# A minibinder against the sigma factor SigE

The starting design is a small helical protein aimed at the ECF RNA polymerase sigma factor SigE from Lachnospiraceae.

Target sequence: MEDRELIRRIQNGQTEYLNEIAGKYYDDIYYFCCYQTGSREDAYDLAQDTFLRFIKYVEHYQYRNLKGYLLTIAMNLCREYLRVSSQAHRKPEPLEYLNTPASYRPERQGSQGATDNMEASENTLLLLDALTKIPETQREAVLLHHFYGYKNREIAHMTGASYDAVKSRIRQGLYRLKELLRQSDFTQ

Starting binder: MSELRKELKDLFERLSKEIPSDNPDLRLATIFYYTVFGAPDSSDSDFRRAIEVLEHADRAYREANS

In silico complex, binder last:
């Protein structure tokens, strides 16, 4: 069912369609929160909080881009999480298994050991680690642009930054990621 | 050098058409690709590493949908 129709039904009191929105977009929101926080447990909570925030305001929602709106809520919640966590000095958890679905099949014994490309799995883990080490605003812009496919002007609207700031954040974020990935090569 | 760059670009363009854009392995491989492609100082090692990341995403997708 199209997002516009789902929203219309929810606004008319058919709140069972909130489950369909959550089912449709949960993974997108969860992955964003994981990459922003480096913590699976906190990402789970932040993803649920994203949908609870959406539910609270759905009657005033004017549909334009539902995934983008949900990601904007998630981004704002992650920003607050990171602000509080830096004051509490919390360590993020590694995300080693979130981005290897073919090698991550918990119902199959040895499926992770059956992967033929340990180097590609290692490179994925290195990228995930590098993402946690770049400035938050650069990570946001890189994720929204290259992970989710948003254009620079859309990201500017979502983040409250200027168009030129978004372009600079993406460029600097990619440069920092490349340098971090090269440093990992030399230390290995 | 131009051969590895062309190989990387051709592979990325093919996978972007064949794998759904919301596939999590492809999404991460896309970030990796853009750390290398278009950067003026990318080495042959950078290109080979990015090709390996994309090939891993392709295998993972093929295995999950076989």

Binder helix 2 lays L28, I31, F32, Y34 and T35 against a largely hydrophobic surface that includes target L127, F147, L177 and L181. At one end, binder R27 forms a salt bridge with target D28. At the other, binder D41 in the following loop and D46 in helix 3 pair with target R182. All structures and binding changes here are computed predictions, not observations.

## Helix 3 and the end of helix 2

Step 1, E63D, is expected to leave affinity about the same. Neither acid makes steady contact with the target from this part of helix 3, and the starting design stays.

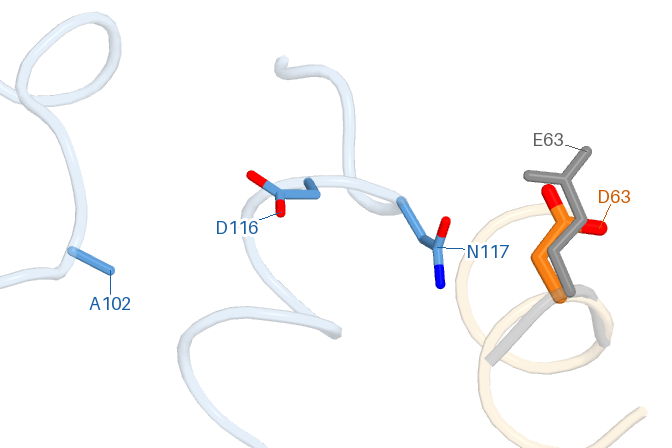
E63D near target A102, D116 and N117, with the old side chain gray, the new one orange and target residues blue. In every panel, a dashed line is a polar contact in that particular model; the text goes by what most predictions agree on, which may be fewer bonds.

Step 2 combines T35G and R59S, and by the model the variant is far less likely to bind. It has no reliable placement and is dropped. Binder T35 rested against target L177 and K178, while R59 had no steady partner. Glycine removes that packing and tends to weaken helices, making it the likelier cause.

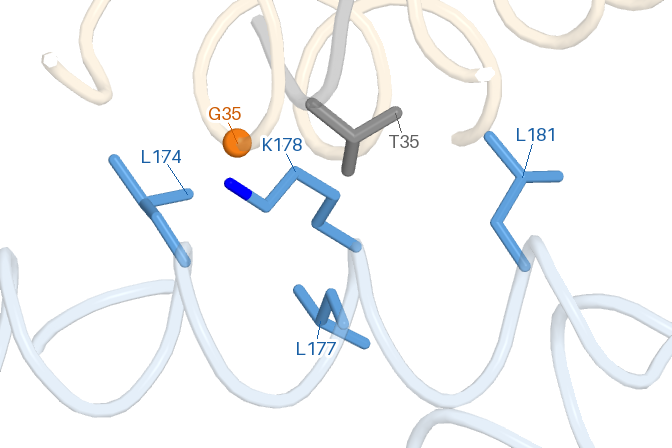
T35G beside target L174, L177, K178 and L181.

Step 3, T35V, is expected to enhance affinity and is kept. Valine keeps threonine's branched shape and its contacts with target L177 and K178, but trades the hydroxyl for a methyl, which probably suits the leucine and the lysine's hydrocarbon stem. Binder E52 also gains a hydrogen bond to target N123, while binder Y34 leaves target L174.

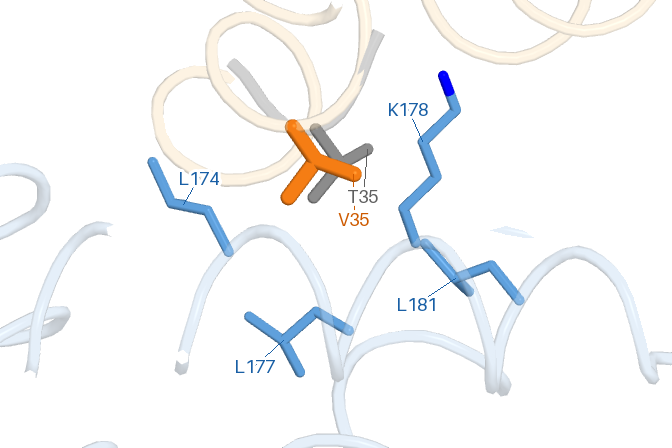
T35V beside target L174, L177, K178 and L181.

## The face of helix 2

With L28Y, Y34N and V35Y, step 4 is far less likely to bind than the best design so far, by the model, and is discarded. Previously, binder L28 met target Y35, L128 and F147, binder Y34 met target H146, and binder V35 met target L177 and K178. The new tyrosines may crowd the interface while asparagine gives up a ring, but no dependable pose emerges to check this.

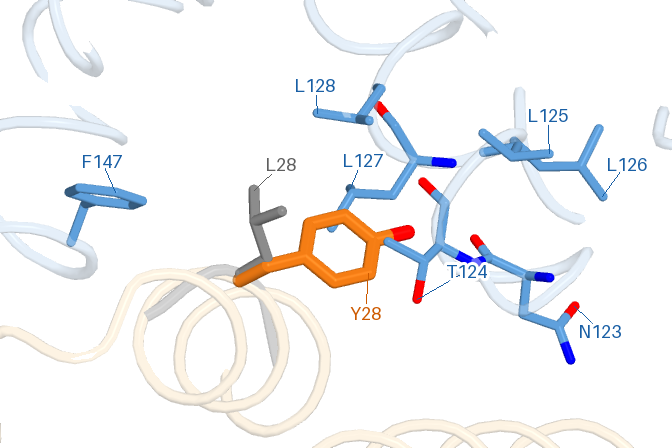
L28Y laid onto the earlier design's pose, near target T124, L127, L128 and F147.

Step 5, F32A, makes the design more likely to bind, by the model, and carries forward. Phenylalanine lay against target N123, L127 and L181, whereas alanine only grazes L127. The binder shifts, and its I31 gains target L131 and V142, though its R49 loses hydrogen bonds. The new seating may outweigh the lost packing.

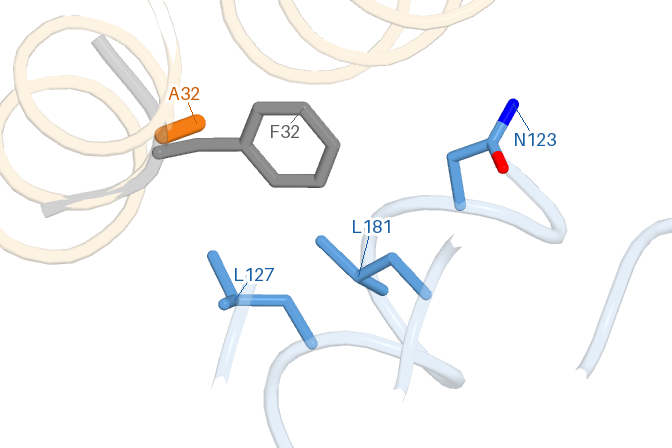
F32A beside target N123, L127 and L181.

Step 6 pairs P24V with D25G and is expected to enhance affinity, so both stay. At the start of helix 2, proline touched target Q112, and valine instead meets the ring of target Y31, a reasonable hydrophobic partner. Glycine gives up the aspartate's hydrogen bond to target T115. Further away, binder S45 gains a hydrogen bond to target D185. Neither mutation can be credited alone.

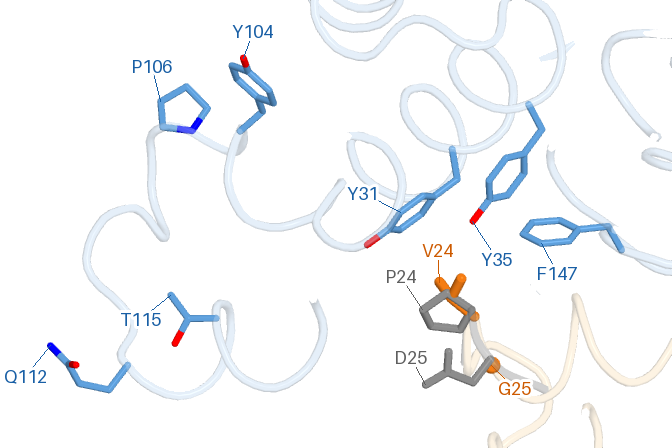
P24V and D25G near target Y31, Q112, T115 and F147.

## The charged flanks and the hydrophobic centre

For step 7, R27E with S42T and D46W, the expectation is a large reduction in affinity. The variant cannot be placed with confidence and is set aside. Glutamate replaces the binder arginine that paired with target D28, and tryptophan removes the acid that paired with target R182. Threonine may also disturb the serine's hydrogen bond to target K178. Any of these could contribute.

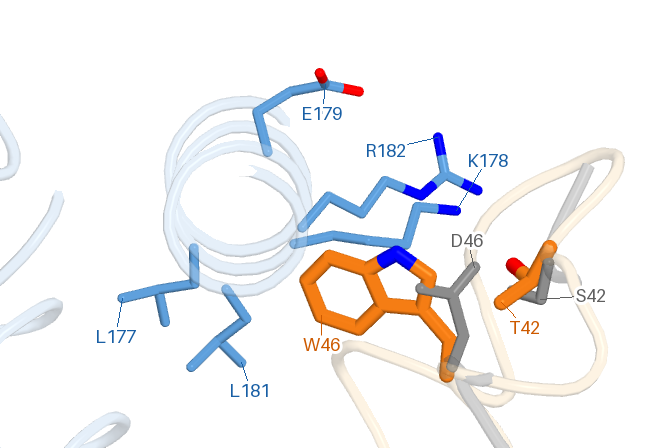
D46W and S42T laid onto the earlier design's pose, near target K178, L181 and R182.

Step 8, I31M, is expected to reduce affinity and is not kept. Isoleucine sat against target L127, V142 and F147. Methionine retains F147 but exchanges the others for L131, L143 and H146, and binder T30 loses target H146. A compact, branched side chain seems to fit better than a long, flexible one.

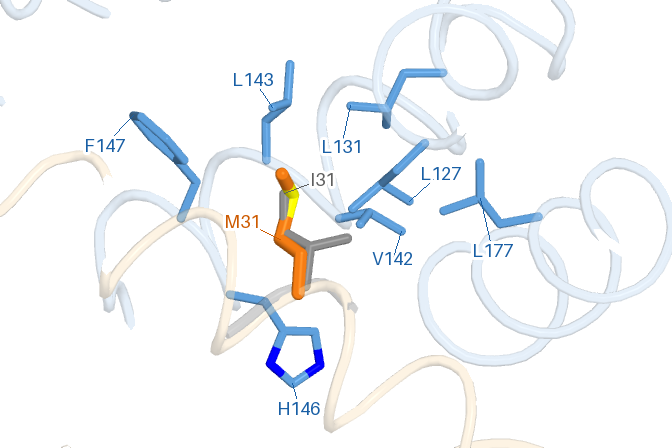
I31M among target L127, L131, V142, L143, H146 and F147.

Step 9 brings R27E, D41W and E52D, leaving the design far less likely to bind, by the model. It has no trustworthy pose and is dropped. Binder position 27 again offers an acid to target D28. Tryptophan cannot make the salt bridge from binder D41 to target K178, and the shorter acid at binder position 52 may not reach its hydrogen-bond partners, target S121 and N123. The effects cannot be separated.

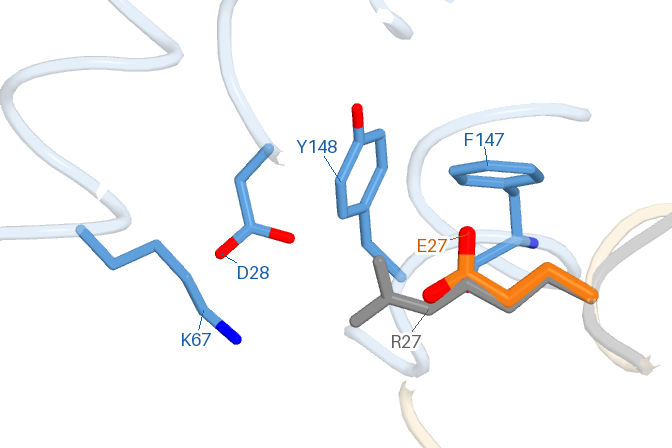
R27E laid onto the earlier design's pose, near target D28, K67, F147 and Y148.

## Where helix 3 meets the target

Step 10, made of A32Y, D46E and R49Q, is expected to enhance affinity and becomes the best design so far. Tyrosine restores contact with target N123, L127 and L181, so the earlier gain with alanine does not mean rings are unwelcome here. The longer E46 forms salt bridges with both target K178 and R182, where aspartate bridged only to R182. Q49 replaces a salt bridge to target D185 with a hydrogen bond and removes a positive charge near R182. Each could help, but none is isolated.

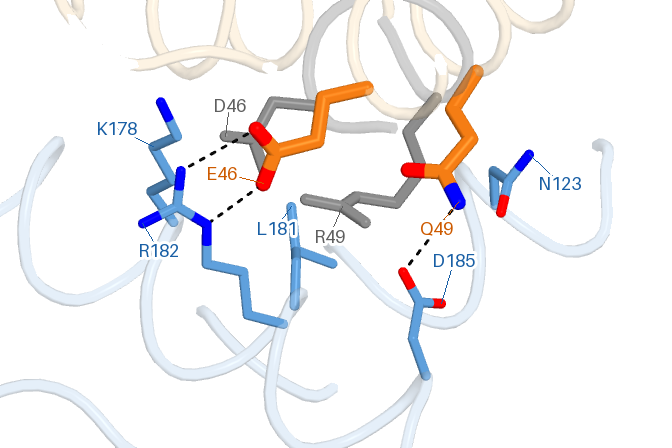
R49Q and D46E near target N123, K178, L181, R182 and D185.

After step 11, V53A, the design is less likely to bind, by the model, so valine stays. It rested on target N123, while alanine only brushes target S121 and T124. A new backbone hydrogen bond from binder Q49 to N123 apparently does not repay the lost packing.

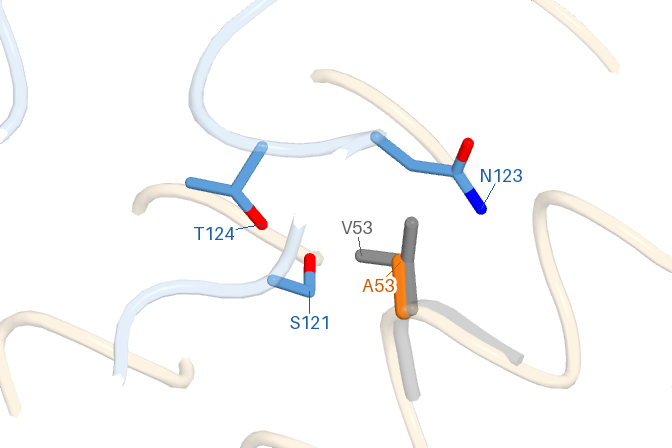
V53A beside target S121, N123 and T124.

## Around the start of helix 2

Step 12, N23S with L28I, is about as likely to bind as before, by the model, and is not adopted. In the loop, serine loses the asparagine's faint contact with target Q112 and D116. Isoleucine keeps target Y35 and L128 but loses T124 and F147, suggesting some latitude among aliphatic side chains.

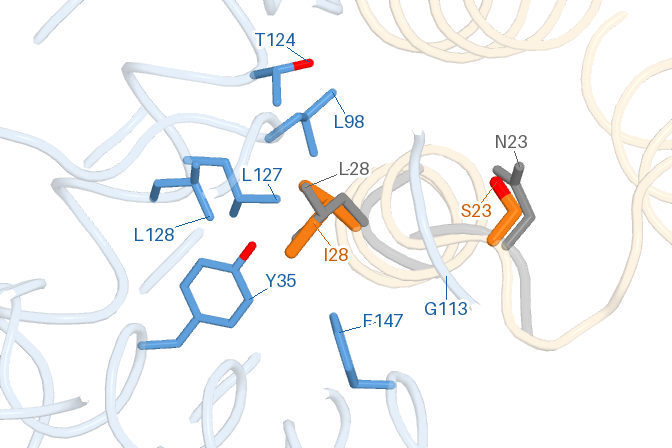
L28I and N23S near target Y35, T124, L128 and F147.

Step 13 couples N23E with E46H and is expected to reduce affinity sharply, so neither is kept. Binder E23 has no steady partner. Over in helix 3, histidine loses the glutamate's salt bridges and only skims target K178, R182 and D185. Binder D41 and S42 lose hydrogen bonds to that patch too. Since position 23 was barely engaged, the missing acid at 46 is the likelier cause.

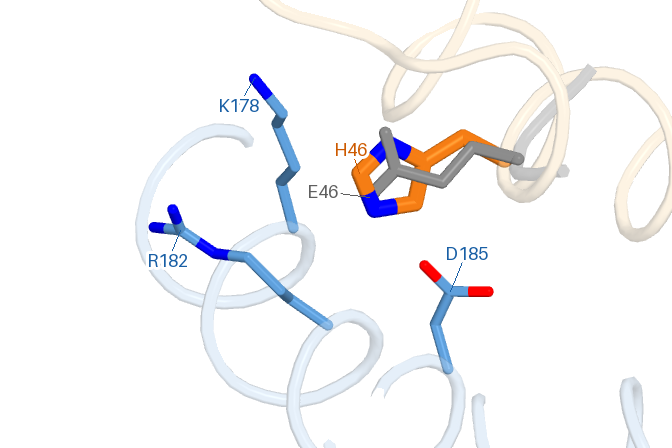
E46H beside target K178, R182 and D185.

Step 14, R27H alone, makes binding far less likely, by the model, and arginine stays. Histidine still lies against target F147 and hydrogen-bonds to its backbone, but the salt bridge to target D28 is gone. That charge pair appears important, even with the positive target K67 nearby.

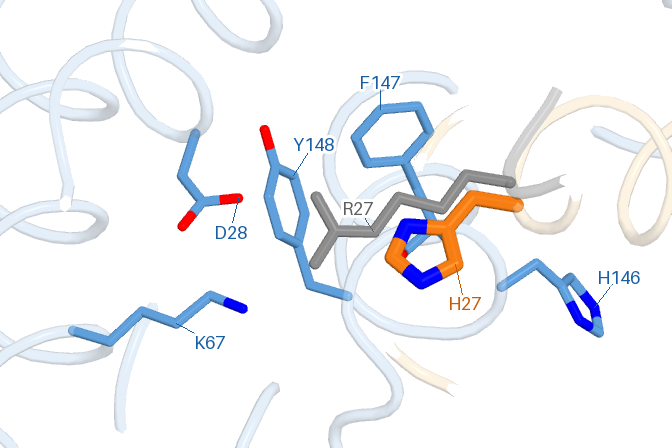
R27H near target D28, K67, H146 and F147.

A large drop in affinity is expected for step 15, which combines P20T, R27L and Y61N and is not kept. The binder sits differently, with L27 only grazing target F147 and unable to pair with target D28. Binder position 20 moves from light contact with target Q112 to light contact with target D27 and Y31, and position 61 remains unengaged. Losing the arginine is a plausible cause, given step 14.

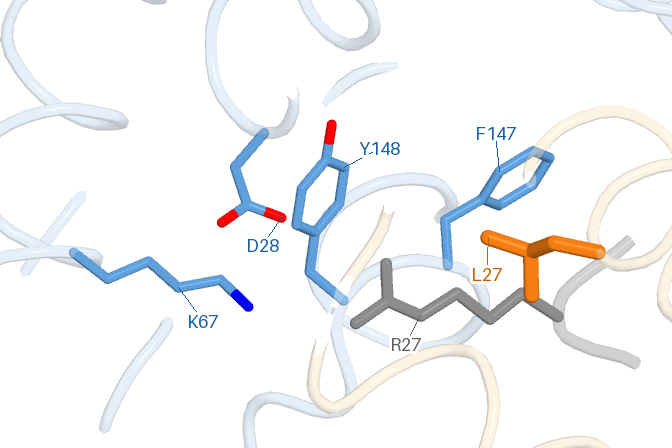
R27L near target D28, K67, F147 and Y148.

## The assembled interface

The best design overall comes from step 10 and carries P24V, D25G, F32Y, T35V, D46E and R49Q. Its interface is confidently modelled, and by the model it is far more likely to bind than the starting design.

Final binder: MSELRKELKDLFERLSKEIPSDNVGLRLATIYYYVVFGAPDSSDSEFRQAIEVLEHADRAYREANS

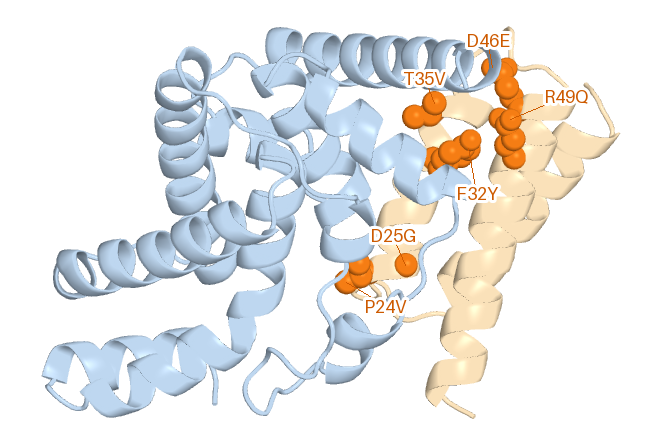
The final complex, with the target pale blue, the binder pale orange and side chains that differ from the start as orange spheres.

The predictions favor a hydrophobic helix face flanked by complementary charges. On one flank, the binder needs arginine at 27 for target D28 and F147. On the other, acids at 41 and 46 suit target K178 and R182, with glutamine at 49 meeting target D185.

Between them, they favor leucine or isoleucine at binder position 28, isoleucine at 31 against target L127 and F147, and valine at 35 against target L177. Position 32 accommodates alanine or tyrosine, and valines at 24 and 53 cover target Y31 and N123.

The changes they disfavor are losing the positive charge at 27, putting methionine at 31 and shrinking 53 to alanine. Replacing the acids at 41 or 46, or putting glycine or tyrosine at 35, also looks risky, though these appear only alongside other mutations.